Mutating a nanobody against dihydrofolate reductase

The target is dihydrofolate reductase from Pterygota.

Target sequence: MAPRINLIVAVCENFGIGVSGNLPWRLKSELAFFKRMTLSTQDAAKKNMVIMGRRTWDSIPEKFRPLPGRVNVILSRQPRCNNLPQDVQVFSSFEAVVDALQQESMADKIETAWVIGGSSVYQTALKSPFCHRVYLTKINKSYDCDTFLEPIEEEYFTRVQDPAVPQDTQVENDTTFDYIVYERISGTS

Starting nanobody, numbered sequentially rather than by an antibody scheme: QLQLVESGGGLVQPGGSLRLSCEASGFISRLDAMAWYRQAPGKQRELVAFIFPKGYANYADSVKGRFTISRDNAKNTVYLQMNSLRPEDTAIYYCAKIERRPGEGPYPYWGKGTPVTVSS

A model of the two together, with the target as the first chain:
Amino acid sequence: MAPRINLIVAVCENFGIGVSGNLPWRLKSELAFFKRMTLSTQDAAKKNMVIMGRRTWDSIPEKFRPLPGRVNVILSRQPRCNNLPQDVQVFSSFEAVVDALQQESMADKIETAWVIGGSSVYQTALKSPFCHRVYLTKINKSYDCDTFLEPIEEEYFTRVQDPAVPQDTQVENDTTFDYIVYERISGTS
Amino acid sequence: QLQLVESGGGLVQPGGSLRLSCEASGFISRLDAMAWYRQAPGKQRELVAFIFPKGYANYADSVKGRFTISRDNAKNTVYLQMNSLRPEDTAIYYCAKIERRPGEGPYPYWGKGTPVTVSS
């Protein structure tokens, strides 16, 4: 079966996701959730993929990139660059990644592909018919943001439960947040 | 059962145009995205364009500005207008419905295809 393609994203109130290329919050449990979800596989012989734009790649401190244990994919229209690690792949578009994931050679190695940002890559994936789920962390606090997630269209997505995702409100310091999972609505009537 | 029947392919000179049609003879949900794929000899099948029921469409970079996807929901028909054709557009073109079954992610269900040859 071709790998599923999901988004994982944390937003504050008003759907902000960042400011000046950084997160305006620091939540260890949310970071742990991100790591667990993007790393975990059911098949020990497979790995997950993370898909990101060039700005998101640049925002990860060098000591933490490529993200370990996951195939790192950067979306960029520019020619390949010699300063990228060998285990990082570059594709010219989200659609090119989708085509590659449908090939048996990649489908045998990749279980889940996770879109991890930034805002333009999220928007492209949300508008793709191949987006399966959105794993949304909703942080119940307002922050000044200059980067936002487009609204999730409830005509095409519905809330679902995932056993791997805590259902209760999370608390870290004075900040509360909730995990919400959206799944693309089936076309069967 | 769903059948996707493509038509409109053929031989055309570089710079020419073709309009492909795909008629569905079965159920297409009002939520289903439809797509065109192509497969050139010796290459992997690739997405060309997709379109949602409300008309949002997107294209592979190699065809942007030259190809236009459209749909007529009342007729269960999807079209691909191909302009400024090039020899590298030579392929079998497949109509597809992008569907999700319970427990699975979205996946293309292809028709049988219509050949397009662009040569001088």

All structures and binding effects here are computed, and none has been measured.

1. The binder takes three mutations, L31D, F50H and E104A, and predicted binding declines sharply. In the starting design, our first reference, L31 rests against target Y156 and I185, F50 against target P129, and E104 against target M1. The variant has no reliable pose. Putting a charge into the hydrophobic contact at 31 is a plausible cause, but the mutations can't be separated.

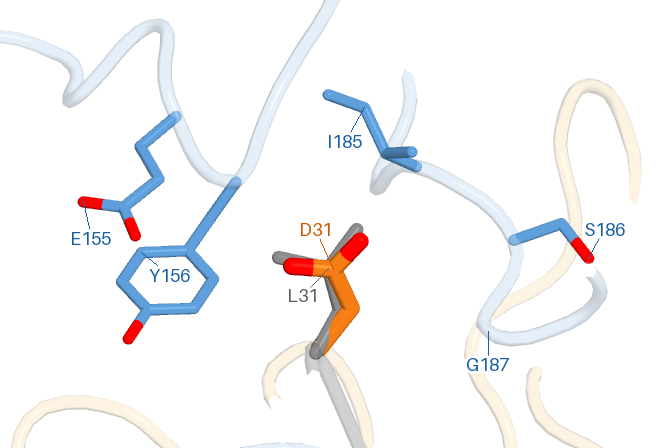
Binder L31D near target Y156 and I185, with the old side chain gray, the new one orange and target residues blue. Here and below, any dashes link polar atoms that lie close in one sampled model; the text follows the consensus of the predictions, so the two can differ.

2. Y56D yields a binder expected to grip the target far less firmly than the reference. The CDR2 tyrosine lies against target K127, and with aspartate no convincing complex forms. An acid beside a lysine looks attractive, but a ring lying along the lysine's hydrocarbon stem probably offers something a short carboxylate cannot.

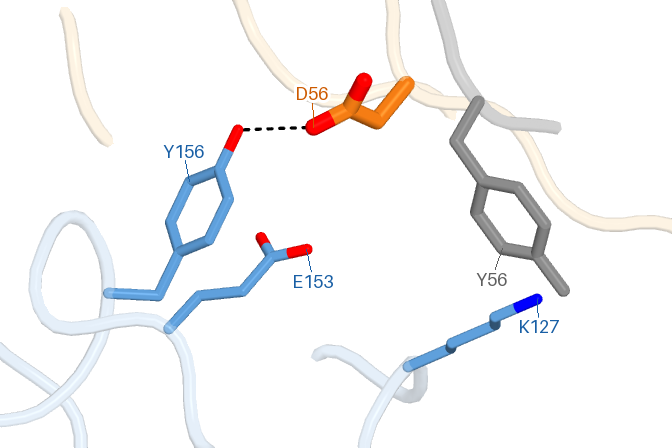
Binder Y56D with target K127, E153 and Y156.

3. With D32H and Y107F in place, the binder is predicted to underperform the reference badly. Binder D32 only grazes target G187, while Y107 in CDR3 sits against target A2. The variant can't be placed with confidence, and these modest contacts don't explain why.

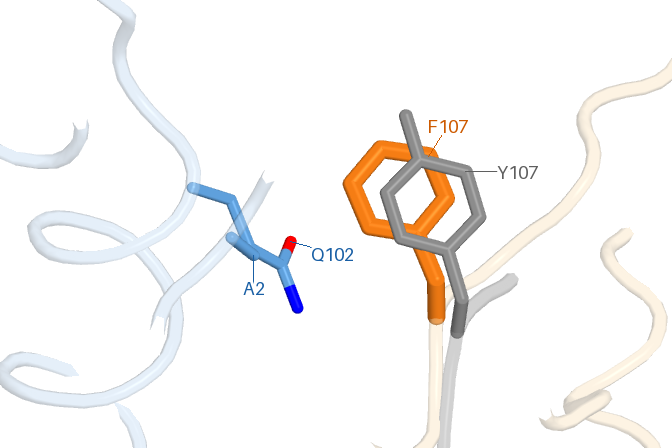
Binder Y107F with target A2 and Q102.

4. Here's my read on F50H plus Y56H: a large loss in predicted affinity. These CDR2 rings contact target P129 and K127, respectively, and the double mutant has no dependable pose. Histidine is smaller and more polar than either, so it may supply too little hydrophobic surface at one or both sites.

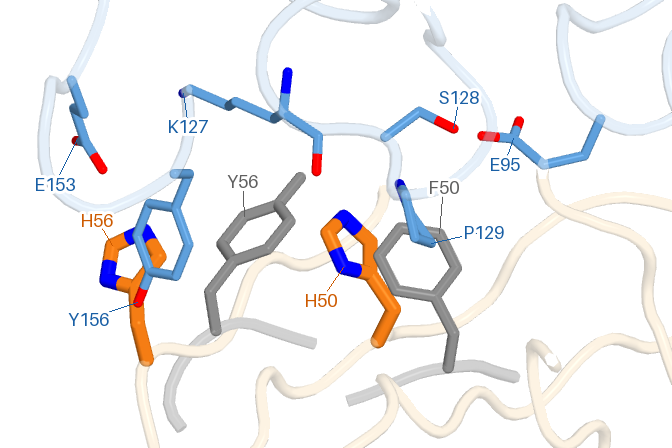
Binder F50H and Y56H with target K127, S128 and P129.

5. Modelled binding with L31H and R100Y improves. Binder R100 forms a salt bridge with target E183 and a hydrogen bond to the R184 backbone. Y100 gives these up, lies against target P129 and R184, and hydrogen-bonds to the P129 backbone, while keeping the backbone bond to target S186. H31 retains target I185 but loses Y156.

Elsewhere in CDR3, P102 gains target S186, while P106, Y107 and P108 lose target P129, A2 and Q102, respectively. The new packing at 100 may outweigh these losses, though neither mutation is tested alone. Both go into the new reference.

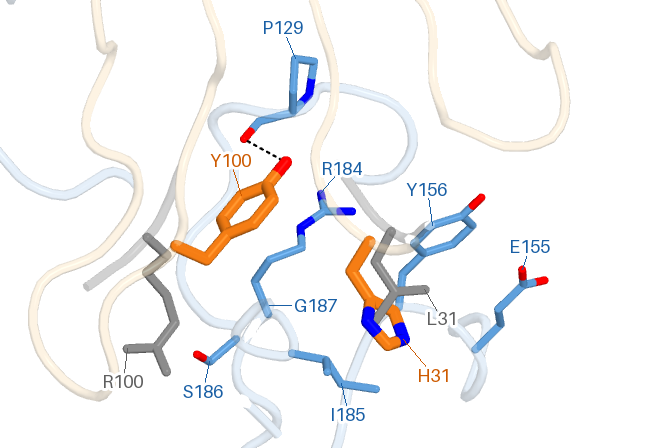
Binder R100Y and L31H with target P129, Y156, R184 and I185.

6. Next is the S29Q, K54D, Y100F variant, whose computed binding is much weaker than the reference's. No trustworthy pose emerges, and each mutation disturbs a polar contact: binder S29 bonds to the target G187 backbone, K54 pairs with target E155, and Y100 bonds to the target P129 backbone. Aspartate could repel E155, and phenylalanine lacks the bonding hydroxyl, so there are several suspects.

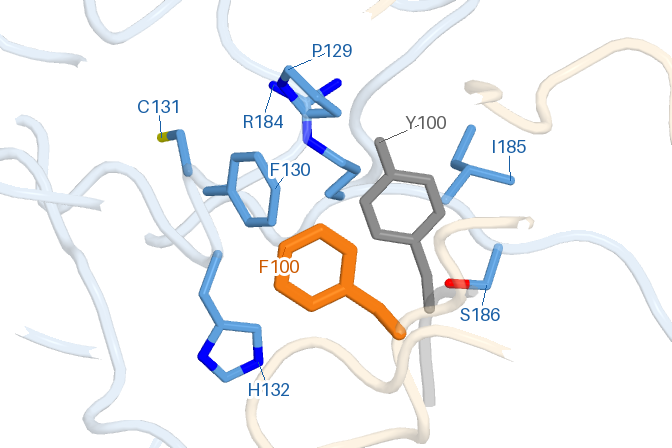
Binder Y100F with target P129, R184 and S186.

7. The mutations are F50L and F52W, and the result is a steep decline in predicted binding. Both phenylalanines touch target P129, and F52 also reaches target K127 and Y156. The variant has no settled pose. Aromatic rings stack well on proline, and shrinking one side chain while enlarging the other may spoil a close fit.

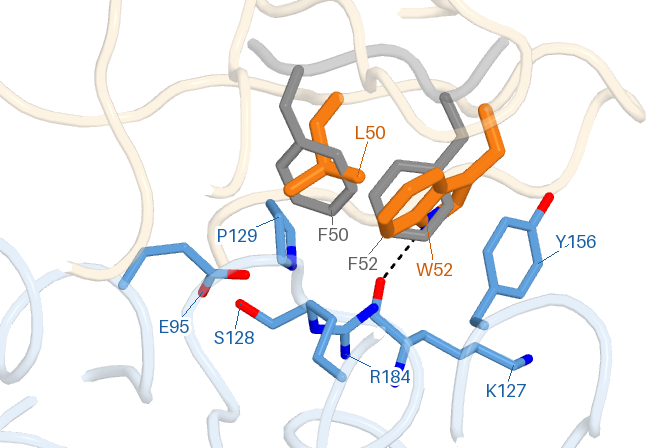
Binder F50L and F52W with target K127, P129 and Y156.

8. Y56E with Y100M gives a binder modelled to hold the target less firmly than the reference. E56 hardly reaches target K127, again suggesting that an acid is a poor substitute for the tyrosine. M100 fits against target P129, R184 and S186 but loses the hydrogen bond to P129. Binder P106 also slips off target H132.

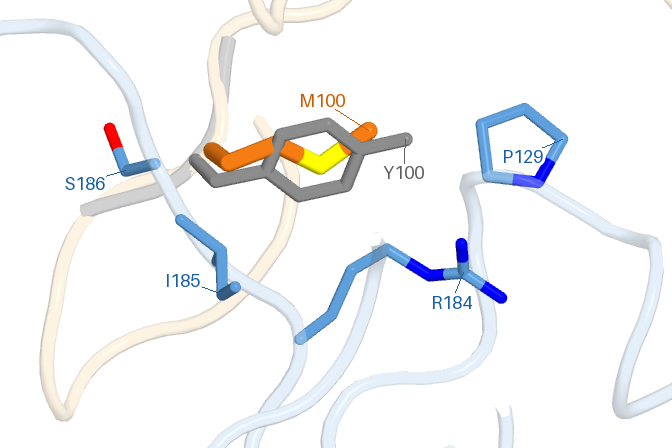
Binder Y100M with target P129, R184, I185 and S186.

9. With G105A in place, the binder is predicted to outperform the reference. Glycine's backbone hydrogen bond to target H132 goes, but the backbone of binder E104 takes over that partner, and the alanine settles against target R4. The methyl group probably adds packing and may also stiffen CDR3. This variant becomes the reference.

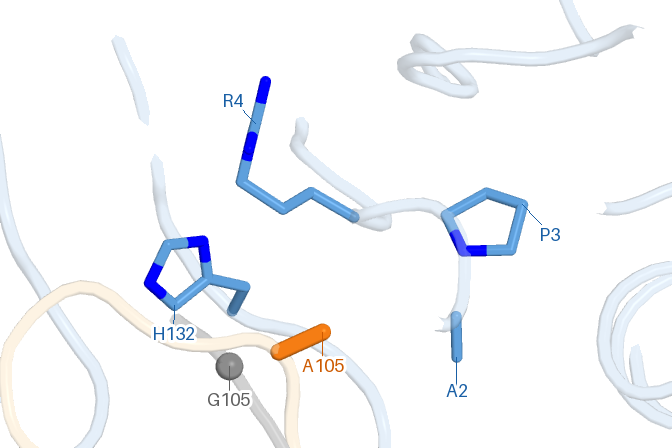
Binder G105A with target A2, P3, R4 and H132.

10. My read on E104R is a large drop in expected affinity. E104 holds target H132 through its backbone, which arginine could do too, so that contact doesn't explain the lack of a reliable pose. With target R4 nearby, the area may favor a negative side chain.

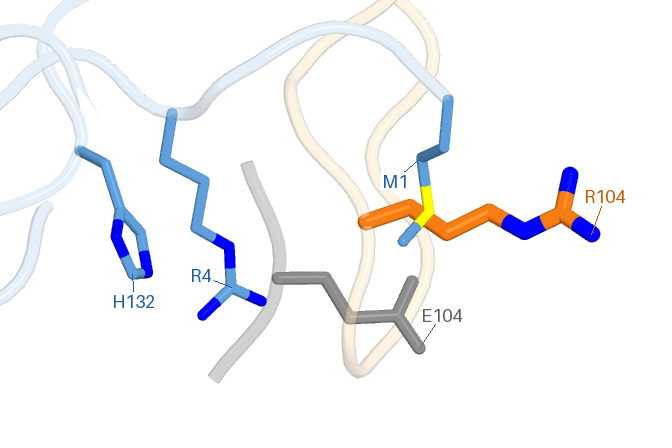
Binder E104R with target M1, R4 and H132.

11. Computed binding with I98V, Y100N and Y107W improves. V98 keeps isoleucine's contacts with target P129 and F130. N100 lets go of P129, stays against target R184 and S186, and adds a backbone-to-backbone hydrogen bond with target G187. Where Y107 has no steady partner in the reference, the larger W107 reaches target A2 and Q102. Either new interaction could contribute, and all three mutations carry forward.

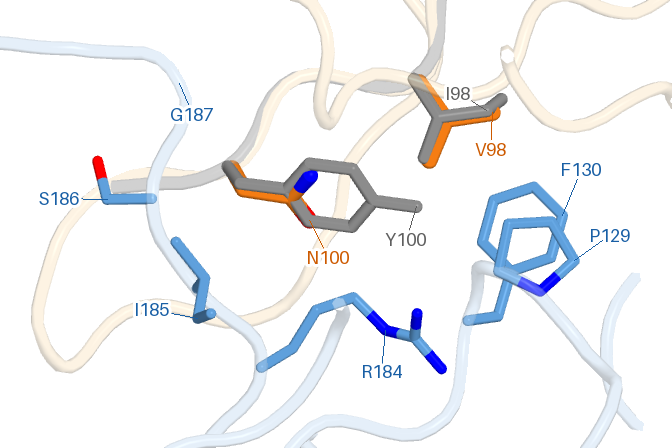
Binder Y100N and I98V with target P129, F130, S186 and G187.

12. For the F52D, G103H, E104Y variant, predicted binding is far weaker than the reference's, with no credible pose. F52D puts a charge where a ring nestles among target K127, S128, P129 and Y156. Binder G103 and E104 bond through their backbones to target E183 and H132, and bulkier residues might distort that stretch of loop.

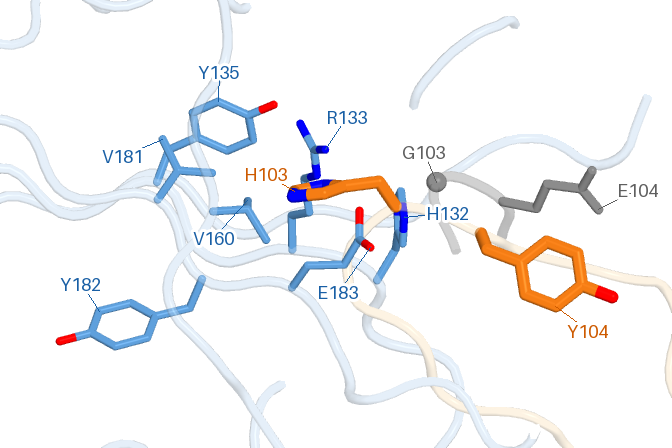
Binder G103H and E104Y with target H132, R133 and E183.

13. The binder receives D32S, Y56F and N100I, and modelled binding falls heavily. D32 only brushes target G187. Y56F removes a hydroxyl from the ring beside target K127, and N100I brings a branched side chain to a position whose backbone bonds to target S186 and G187. Without a dependable pose, the cause stays open.

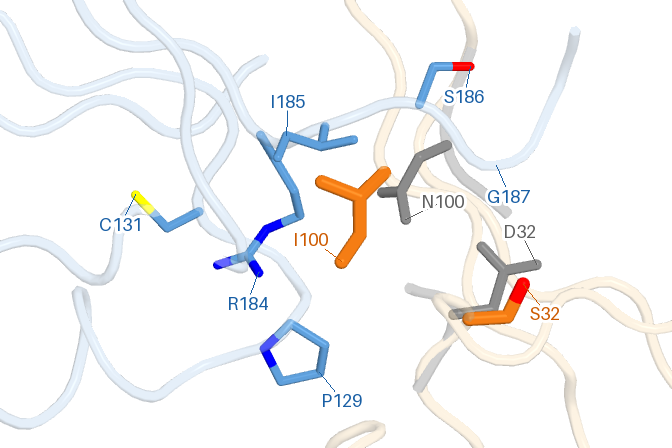
Binder N100I and D32S with target R184, S186 and G187.

14. V98I, N100Y and A105G, all returns to earlier residues, yield a binder predicted to grip far less firmly than the reference. I98 keeps target P129 and F130. Y100 spreads over target H132 and E183 through S186, bonding to E183 and R184, but lacks N100's backbone bonds. G105 loses the packing against target R4, binder G103 switches its bond from target E183 to R4, and E104 releases target H132.

A broader footprint at 100 apparently can't offset the rearranged loop. W107 is still present, so it does not sustain the gains by itself.

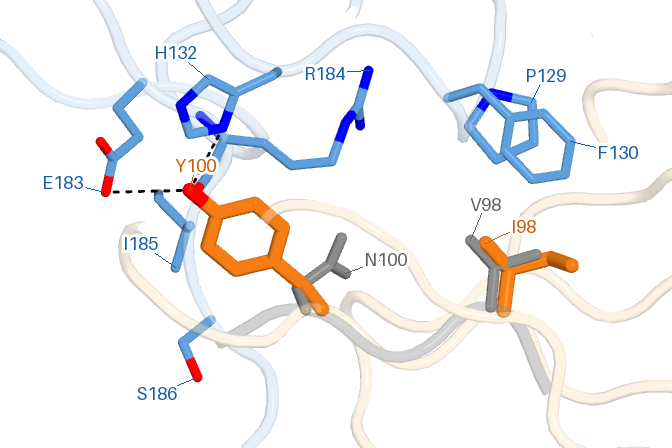
Binder N100Y and V98I with target P129, F130, H132 and E183.

15. With H31V and P102R in place, the binder is expected to outperform the reference. V31 keeps target I185 and recovers the Y156 contact of the original leucine. R102 only skims target E183 and S186, whereas proline rests on S186. The restored hydrophobic contact is the easier explanation, but it isn't isolated. Both mutations are kept.

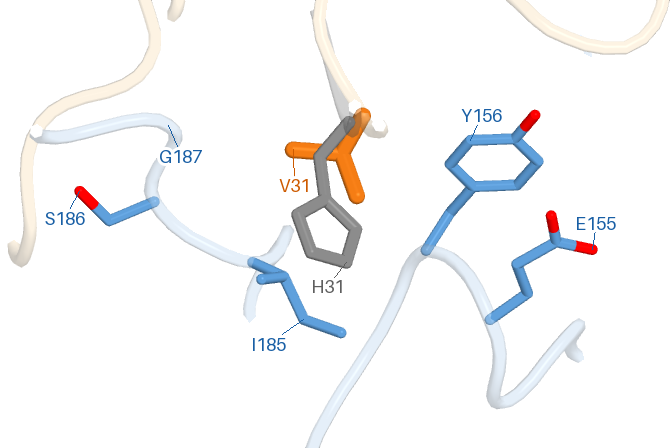
Binder H31V with target Y156 and I185.

The best design is variant 15, which carries L31V, I98V, R100N, P102R, G105A and Y107W relative to the start. Its predicted binding is far better than the starting nanobody's, and its interface is modelled with confidence.

Final sequence: QLQLVESGGGLVQPGGSLRLSCEASGFISRVDAMAWYRQAPGKQRELVAFIFPKGYANYADSVKGRFTISRDNAKNTVYLQMNSLRPEDTAIYYCAKVENRRGEAPWPYWGKGTPVTVSS

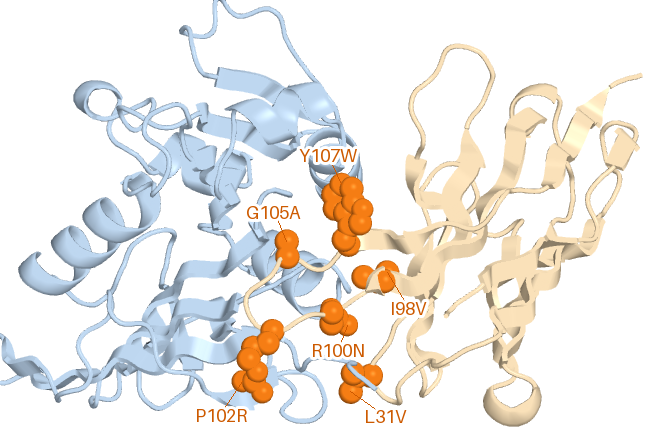
The final complex, with the target pale blue, the binder pale orange and side chains that differ from the start as orange spheres.

For this target, the predictions favor hydrophobic cover over P129, F130, Y156 and I185. The binder supplies it with phenylalanines at 50 and 52 and compact aliphatic residues at 31 and 98, flanked by Y56 against target K127. The best design also keeps salt bridges from binder K54 to target E155 and from D61 to target R77, although neither is tested alone.

In CDR3, the predictions favor a loop whose backbone bonds to target H132, E183, S186 and G187. That comes with asparagine at 100, glycine at 103, glutamate at 104 and alanine at 105, plus tryptophan at 107 to reach target A2 and Q102. Only the alanine is shown to be a gain on its own. The clearest things to avoid are aspartate at 56 and arginine at 104. Combined mutations also argue, less directly, against acids at 31, 52 and 54 and against replacing the CDR2 aromatics, even with other rings.